The starting design was a 115-residue nanobody modelled against a 6-phosphogluconate dehydrogenase-like protein from Pleurocapsa sp. PCC 7327. Every structure here, like every gain, loss or tie, was computed rather than measured.

Target: MKIGFLGTGLMGQAMVERLLSAQVSMIAYNRTKSKLDTLKEAGAEIANSPIEAIQASNCLILMLANADAIKEVILSENVASSLTNRTVIQMGTISPSQSREIQKAVTEKDGDYLNQRHIWSIDLDRFANGWLDFASQ

Starting nanobody: QVQLQESGGGLVQPGGSLRLSCAASGSPVTRYVMGWYRQPPGKQREWVATILIPRLKMYADSVKGRFAISRDNAKNTVYLQMNDLKPEDTAVYYCNAKEGRDESWGQGTQVTVSS

Predicted starting complex, target first:
């Protein structure tokens, strides 16, 4: 079981590299595949589509440009049904009202939603260890 | 600002169990990364457990398999179930709520594991 990473800007890349060094299994997707070269070299699996990354993982970390990109990637009709029992960690910069709208849509599909303030509150090494424990069950 | 109040500490024999409670007021616990820390006598405060969501929990190695963190959103309360307690678990236990740089602590509850 893997952590999916969608949209891999500089901060997202650093987060993925930190988690990979802690031996967390990662699958990454970016619309611009060349931005994934460094992560592939660091050991991340590369997805060819958002749905591939979503279906291969139970936790999705999003570092996408805006709310429209997030909706296009995770809330399209073909993808949204895959959010059931998955956790979405939204790290991109969006307005509070946009975040609440996306949270509602995720929870309506029986998923869980965290925003960037939540994830910035945790130690990545502790997160990785907790994930490895969860994934081994 | 969220206010946190721990309870449930006490004196227990080795191998015993306790359940700590952290009642929150002023804000819902769901806004925060909730956690438990402890300060053993004469030592620095150390991390024990964190809950991001019910399915994603993290534990220090020293308590893994013995302690369980949980959250009751309706009661606005976080719990730490402590089983198979050992003398080295003796500490003041603190509830913690983090949102970005904002951090709130409870006053602590004493847990003493002794024969």
């Amino acid at each position: 079981m893997k952590i999916g990473f969608l949209g891999t800007g500089l901060m997202g890349q650093a987060m993925v590299e930190r988690l990979l060094s802690a031996q967390v299994s990662m699958i990454a997707y970016n619309r611009t595949k060349s931005k994934l070269d460094t992560l592939k070299e660091a050991g991340a699996e590369i997805a060819n589509s958002p749905i591939e990354a979503i279906q291969a993982s139970n936790c999705l970390i999003l570092m996408l440009a805006n709310a429209d990109a997030i909706k296009e990637v995770i809330l399209s009709e073909n993808v949204a049904s895959s959010l059931t029992n998955r956790t979405v960690i939204q790290m991109g910069t969006i307005s509070p009202s946009q975040s609440r709208e996306i949270q509602k849509a995720v929870t309506e599909k029986d998923g869980d939603y965290l925003n960037q303030r939540h994830i910035w509150s945790i130690d990545l090494d502790r997160f990785a260890n907790g994930w490895l424990d969860f994934a081994s069950q | 600002q969220v206010q946190l109040q721990e309870s449930g500490g006490g004196l227990v024999q080795p191998g015993g169990s306790l359940r700590l409670s952290c009642a929150a007021s002023g804000s819902p616990v769901t806004r925060y990364v909730m956690g438990w820390y402890r300060q053993p006598p004469g030592k620095q405060r150390e991390w024990v457990a964190t809950i991001l969501i019910p399915r994603l929990k993290m534990y220090a190695d020293s308590v893994k398999g013995r302690f369980a963190i949980s959250r009751d959103n309706a009661k606005n309360t976080v719990y730490l179930q402590m089983n198979d307690l050992k003398p080295e678990d003796t500490a003041v236990y603190y509830c913690n709520a983090k949102e970005g740089r904002d951090e709130s602590w409870g006053q602590g509850t004493q847990v003493t594991v002794s024969s």

Numbering runs sequentially along each chain, not by an antibody scheme. In the binder's CDR2, Leu52, Ile53, Leu56 and Met58 covered a largely hydrophobic surface that included target Leu114, Phe127 and Trp131. CDR1 lay against the target loop around His118, while binder Glu99 in CDR3 and Lys64 in the framework formed salt bridges with target Arg117 and Asp133, respectively.

In the first step, Ile53Trp/Arg55Asn was compared with the starting design, and its predicted binding was worse. Ile53 had rested against target Thr87, Asp112 and Leu114, and Arg55 against target Asn85. Tryptophan may have been too bulky for that strand surface, but the variant gave no reliable pose to confirm this.

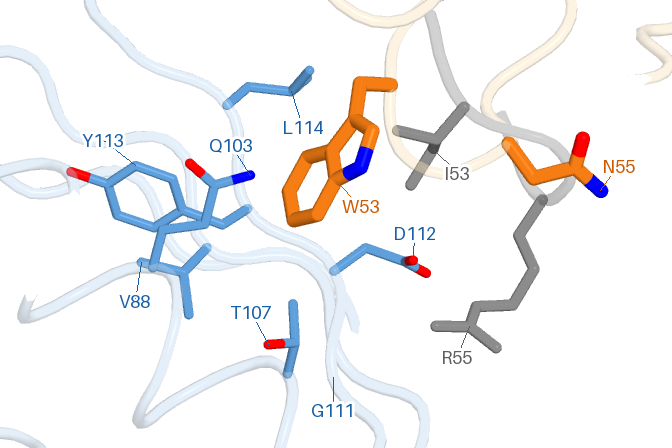
Ile53Trp/Arg55Asn laid onto the earlier pose near target Asp112 and Leu114, with old side chains gray, new ones orange and target residues blue. The close-ups each come from a single predicted structure, whose polar contacts are dashed; a bond that most other predictions lack is treated as absent in the text.

Arg55Val/Lys98Val, set against the starting design, came out weaker in prediction. Short side chains replaced the long, charged ones that had reached target Asn85 and Ser121. Lost reach was a possible cause, although the variant could not be placed with confidence.

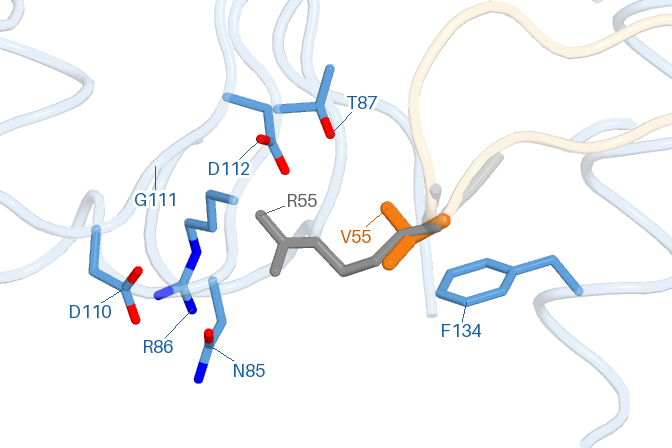
Arg55Val overlaid on the earlier pose near target Asn85, Asp110 and Asp112.

Arg31Met/Ile53Thr/Met58Phe improved predicted binding and became the best design so far. Thr53 kept isoleucine's branched shape but added a hydroxyl, and it hydrogen-bonded to target Asp112. Phe58 lay against target Phe127 and Gly130, where glycine leaves room for a flat ring. Met31 lost arginine's backbone hydrogen bond to target His118, while binder Arg55 gained a hydrogen bond to target Asn85 and a salt bridge with Asp110. No single mutation could be credited.

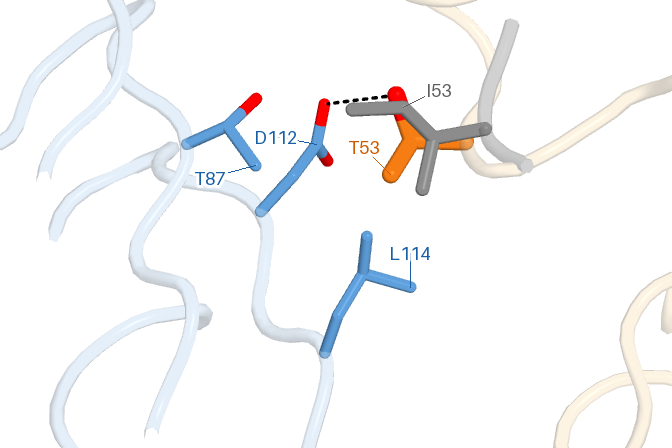
Ile53Thr beside target Thr87, Asp112 and Leu114.

In the next step, Tyr32Thr/Glu99Gln lowered computed binding and was dropped. Either residue at position 32 only grazed target His118. Gln99 still touched target Arg117 but, being neutral, lost the salt bridge with nothing in exchange, a plausible cost. Binder Arg55 also lost its bridge to target Asp110.

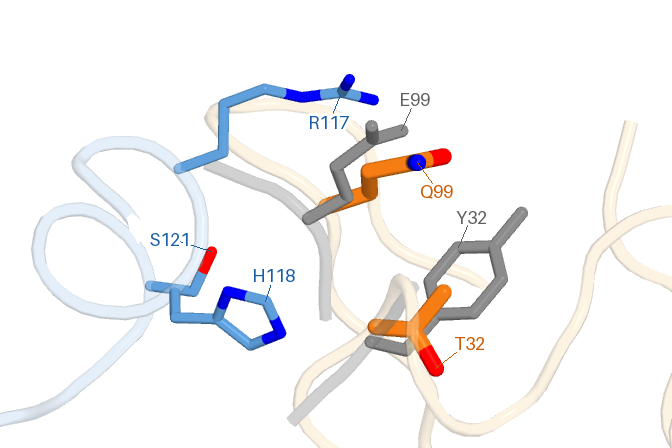
Tyr32Thr/Glu99Gln with target Arg117, His118 and Ser121.

With Val33Thr/Glu99Tyr in place, modelled binding stayed about level, and the pair was not kept. Thr33 traded valine's packing against target His118, Ser121 and Ile122 for a hydrogen bond to the His118 backbone. Tyr99 gave up the salt bridge but lay against target Arg117 and His118 and hydrogen-bonded to Asn115. The new contacts may have roughly repaid the lost ones.

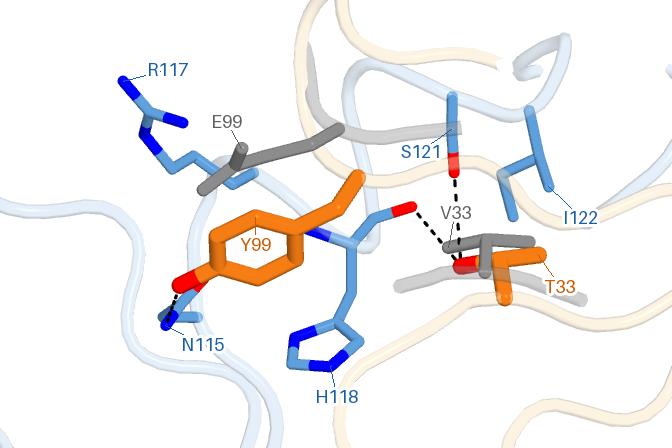
Val33Thr/Glu99Tyr among target Asn115, Arg117, His118 and Ile122.

Tyr32Met/Leu52Gln was weighed against the best design so far, and its predicted binding was far worse. Tyr32 had hardly met the target, whereas Leu52 had sat against target Leu114. A polar amide would probably suit that leucine poorly, though no dependable pose emerged.

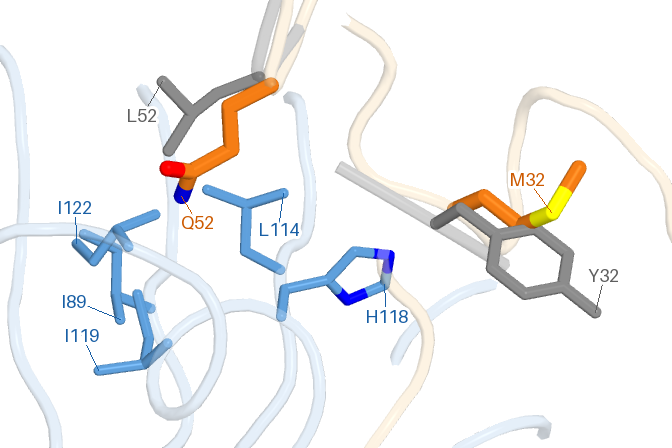
Tyr32Met/Leu52Gln superimposed on the earlier pose near target Leu114, His118 and Ile122.

Thr30Ser/Thr50Arg/Arg55Lys, versus the best design so far, was computed to bind far more weakly. Its pose was uncertain, leaving only the old contacts as clues. Thr30 had made a backbone hydrogen bond to target His118, and Thr50 had sat near target Arg126, which could repel another arginine. Lys55 kept the charge that suited target Asp110 and Asp112, but lacked arginine's broad hydrogen-bonding group.

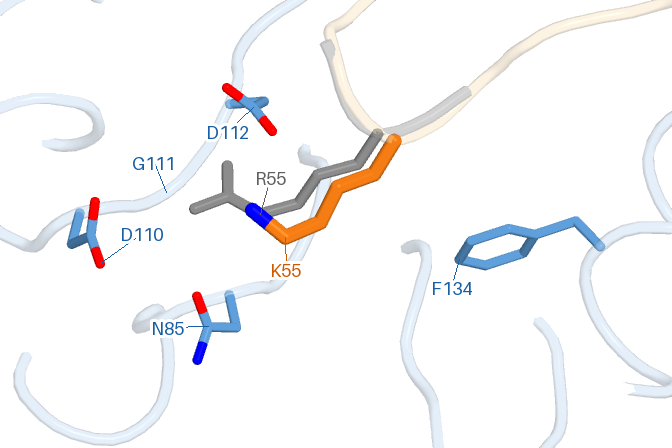
Arg55Lys near target Asn85, Asp110 and Asp112.

Thr30Ser/Lys98Glu strengthened predicted binding and was carried forward. Lys98 had sat close to the positive target Arg126. Glutamate removed that repulsion but approached the negative target Asp123, so charge alone did not explain the gain. The pose also shifted: Ser30 left target His118, and binder Val33 lost its packing against target His118 and Ser121. Meanwhile binder Thr53 gained a hydrogen bond to target Thr87, and binder Pro54 settled against target Asp112, suggesting a better-seated CDR2.

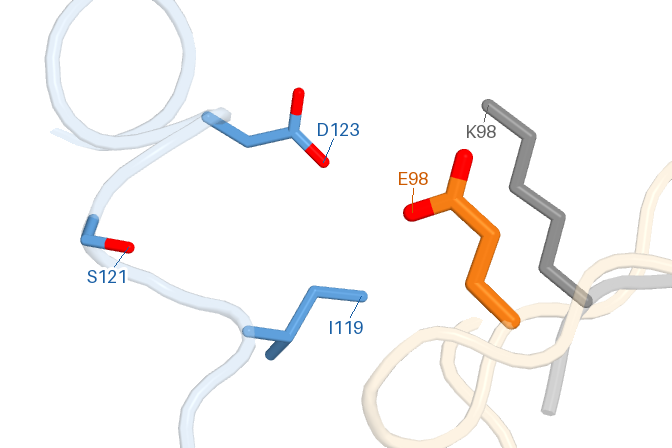
Lys98Glu beside target Ile119, Ser121 and Asp123.

On this new background, Arg55Phe/Glu99Met sharply lowered expected binding. Arg55 had been hydrogen-bonding to target Asn85 and pairing with Asp110 and Asp112, while Glu99 paired with target Arg117. No trustworthy pose was found, but nonpolar side chains cannot form those salt bridges, which probably contributed.

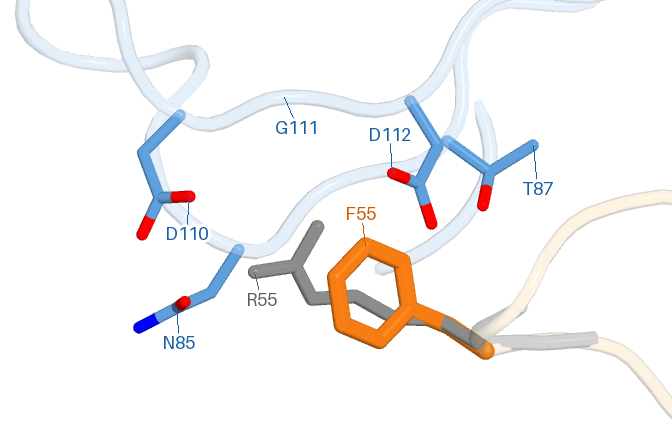
Arg55Phe laid onto the earlier pose near target Asn85, Asp110 and Asp112.

With Ser30Gly/Tyr32Glu in place, predicted binding fell. Gly30 lost serine's light contact with target Gln103, Tyr113 and Leu114, while Glu32 pressed against that leucine, which tyrosine had only brushed. A charge beside a hydrophobic residue, or a loop loosened by glycine, could have been responsible.

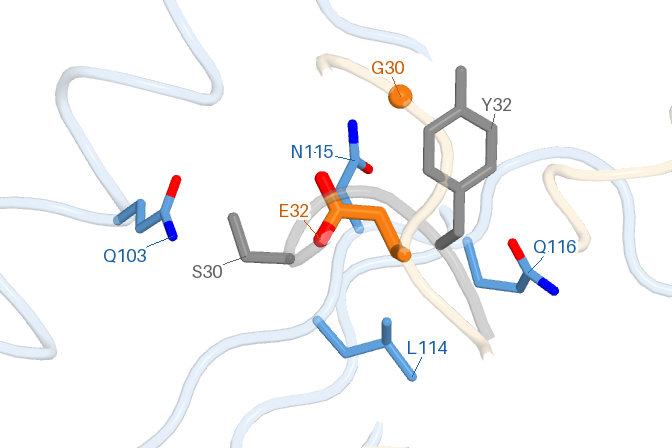
Ser30Gly/Tyr32Glu near target Gln103, Leu114 and Gln116.

Ser30Thr/Met31Glu/Phe58Met was compared with the best design so far, and its modelled binding was far worse. Positions 30 and 31 made at most glancing contact before and after. Phe58 had spanned target Phe127, Gly130, Trp131 and Phe134, whereas methionine reached Arg126 but missed Trp131 and Phe134. Lost aromatic packing was a likely contributor.

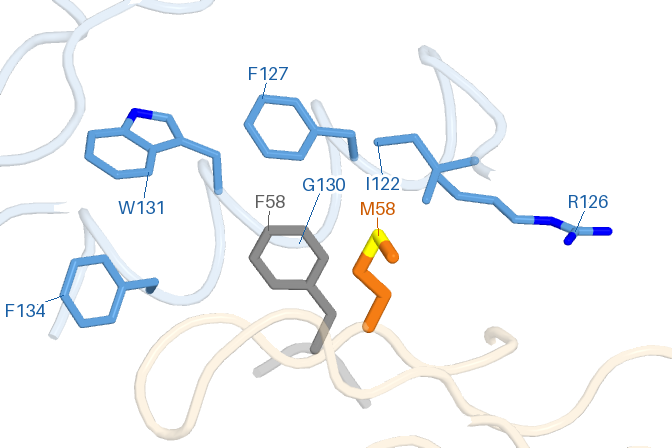
Phe58Met against target Arg126, Phe127, Gly130, Trp131 and Phe134.

Val33Thr/Thr53Val, versus the best design so far, was far weaker in prediction. Thr33 gained a hydrogen bond to target Gln116. Val53 still touched target Thr87 and Asp112 but had no hydroxyl to bond with Thr87. Binder Pro54, Arg55 and Phe58 also lost contacts, hinting that the hydroxyl had helped position CDR2.

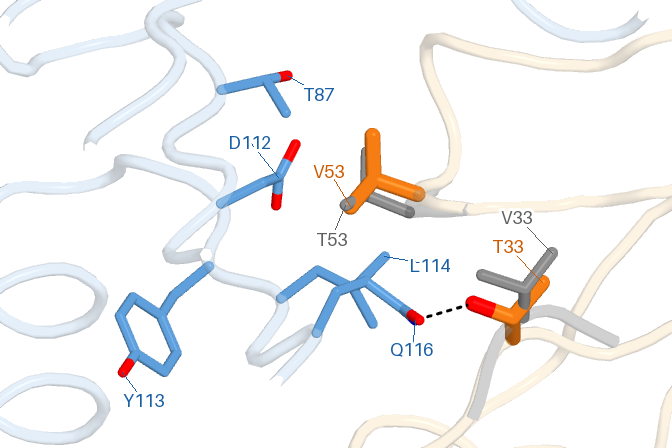
Val33Thr/Thr53Val with target Thr87, Asp112 and Gln116.

Val33Ile/Leu52Phe improved computed binding and became the best design so far. Valine had only skimmed target Leu114 and Gln116, whereas the longer isoleucine nestled against them and Ile122. Phe52 kept leucine's partners, target Leu114 and Phe127, and binder Gly100 gained a backbone hydrogen bond to target Gln116. Together, the larger side chains probably filled the interface better.

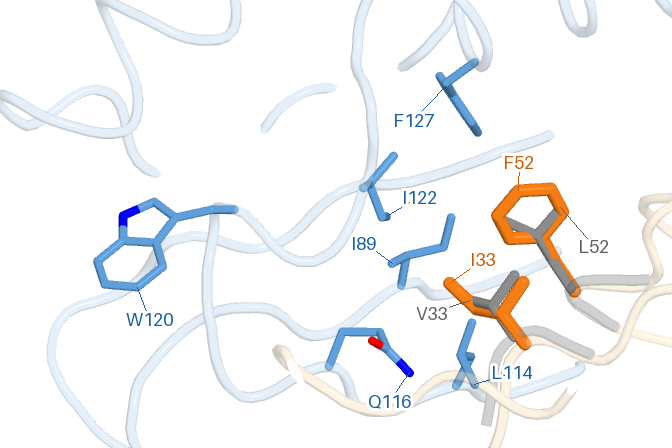
Val33Ile/Leu52Phe among target Leu114, Gln116, Ile122 and Phe127.

Here Met31Glu/Phe58Asp/Arg101Tyr greatly lowered predicted binding. Met31 and Arg101 had made only faint contact, but Phe58 had covered the target's aromatic helix face, where a small, charged aspartate would likely fit badly. No reliable pose was available to check this.

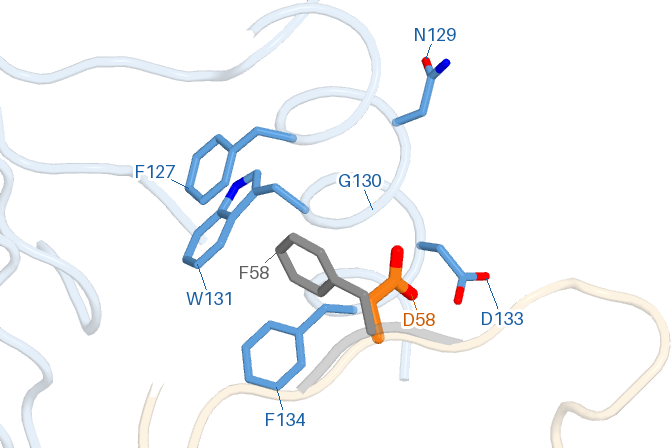
Phe58Asp overlaid on the earlier pose near target Phe127, Trp131, Asp133 and Phe134.

With Arg55Asp/Glu99Ile in place, expected binding fell steeply. The pose was unresolved, but aspartate would presumably be repelled by target Asp110 and Asp112, arginine's former partners, and isoleucine could not keep the salt bridge to target Arg117.

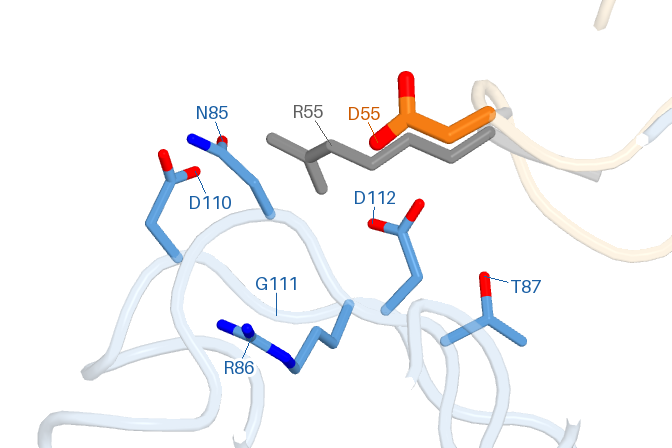
Arg55Asp laid onto the earlier pose near target Asn85, Asp110 and Asp112.

Ile33Val/Glu99Asn/Gly100Leu was judged against the best design so far, and its predicted binding was far worse. Val33 gave up isoleucine's packing, Asn99 lost the bridge to target Arg117, and Leu100 exchanged the backbone bond to target Gln116 for contact with Arg117 and His118. A salt bridge that binder Glu98 had by then formed with target Arg126 also disappeared. These losses probably added up.

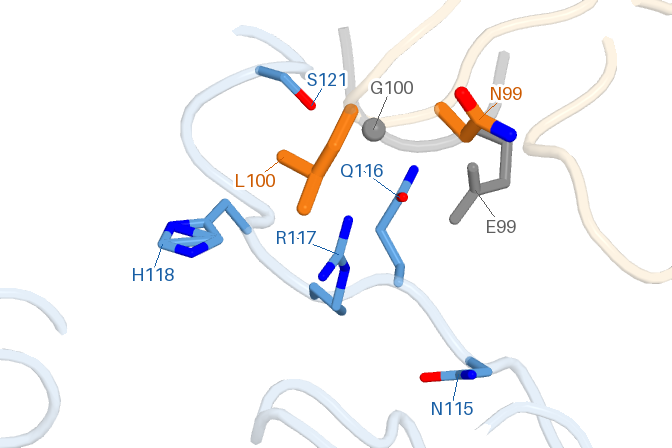
Glu99Asn/Gly100Leu near target Gln116, Arg117, His118 and Ser121.

The best design overall carried Thr30Ser/Arg31Met/Val33Ile/Leu52Phe/Ile53Thr/Met58Phe/Lys98Glu. It was predicted to bind far better than the start, with a confidently modelled interface.

Final nanobody: QVQLQESGGGLVQPGGSLRLSCAASGSPVSMYIMGWYRQPPGKQREWVATIFTPRLKFYADSVKGRFAISRDNAKNTVYLQMNDLKPEDTAVYYCNAEEGRDESWGQGTQVTVSS

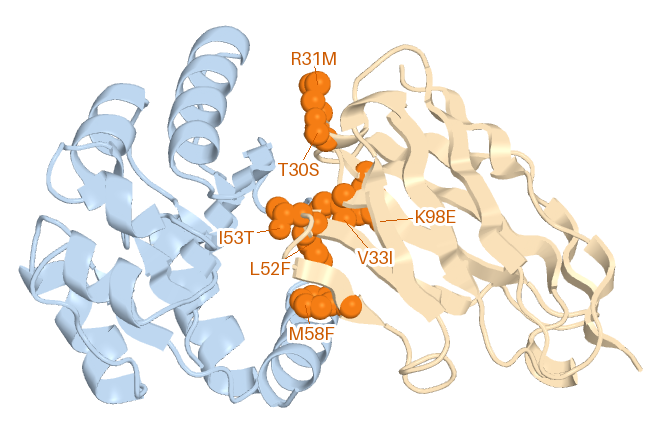
The final complex, with the target pale blue, the binder pale orange and side chains that differ from the start as orange spheres.

Because mutations came in groups, the preference at each position remained an inference. The predictions favored a hydrophobic core, with binder Ile33 and Phe52 over target Leu114, and binder Leu56 and Phe58 against the target's aromatic helix. Beside it, they favored a small hydroxyl-bearing residue at binder position 53, facing target Thr87, and arginine at 55, facing target Asn85, Asp110 and Asp112. Complementary charges completed the interface, with binder Lys64, Glu98 and Glu99 meeting target Asp133, Arg126 and Arg117, respectively. The predictions disfavored polar residues at binder positions 52 and 58, every tested replacement of Arg55, and giving up Glu99's salt bridge without compensating contacts.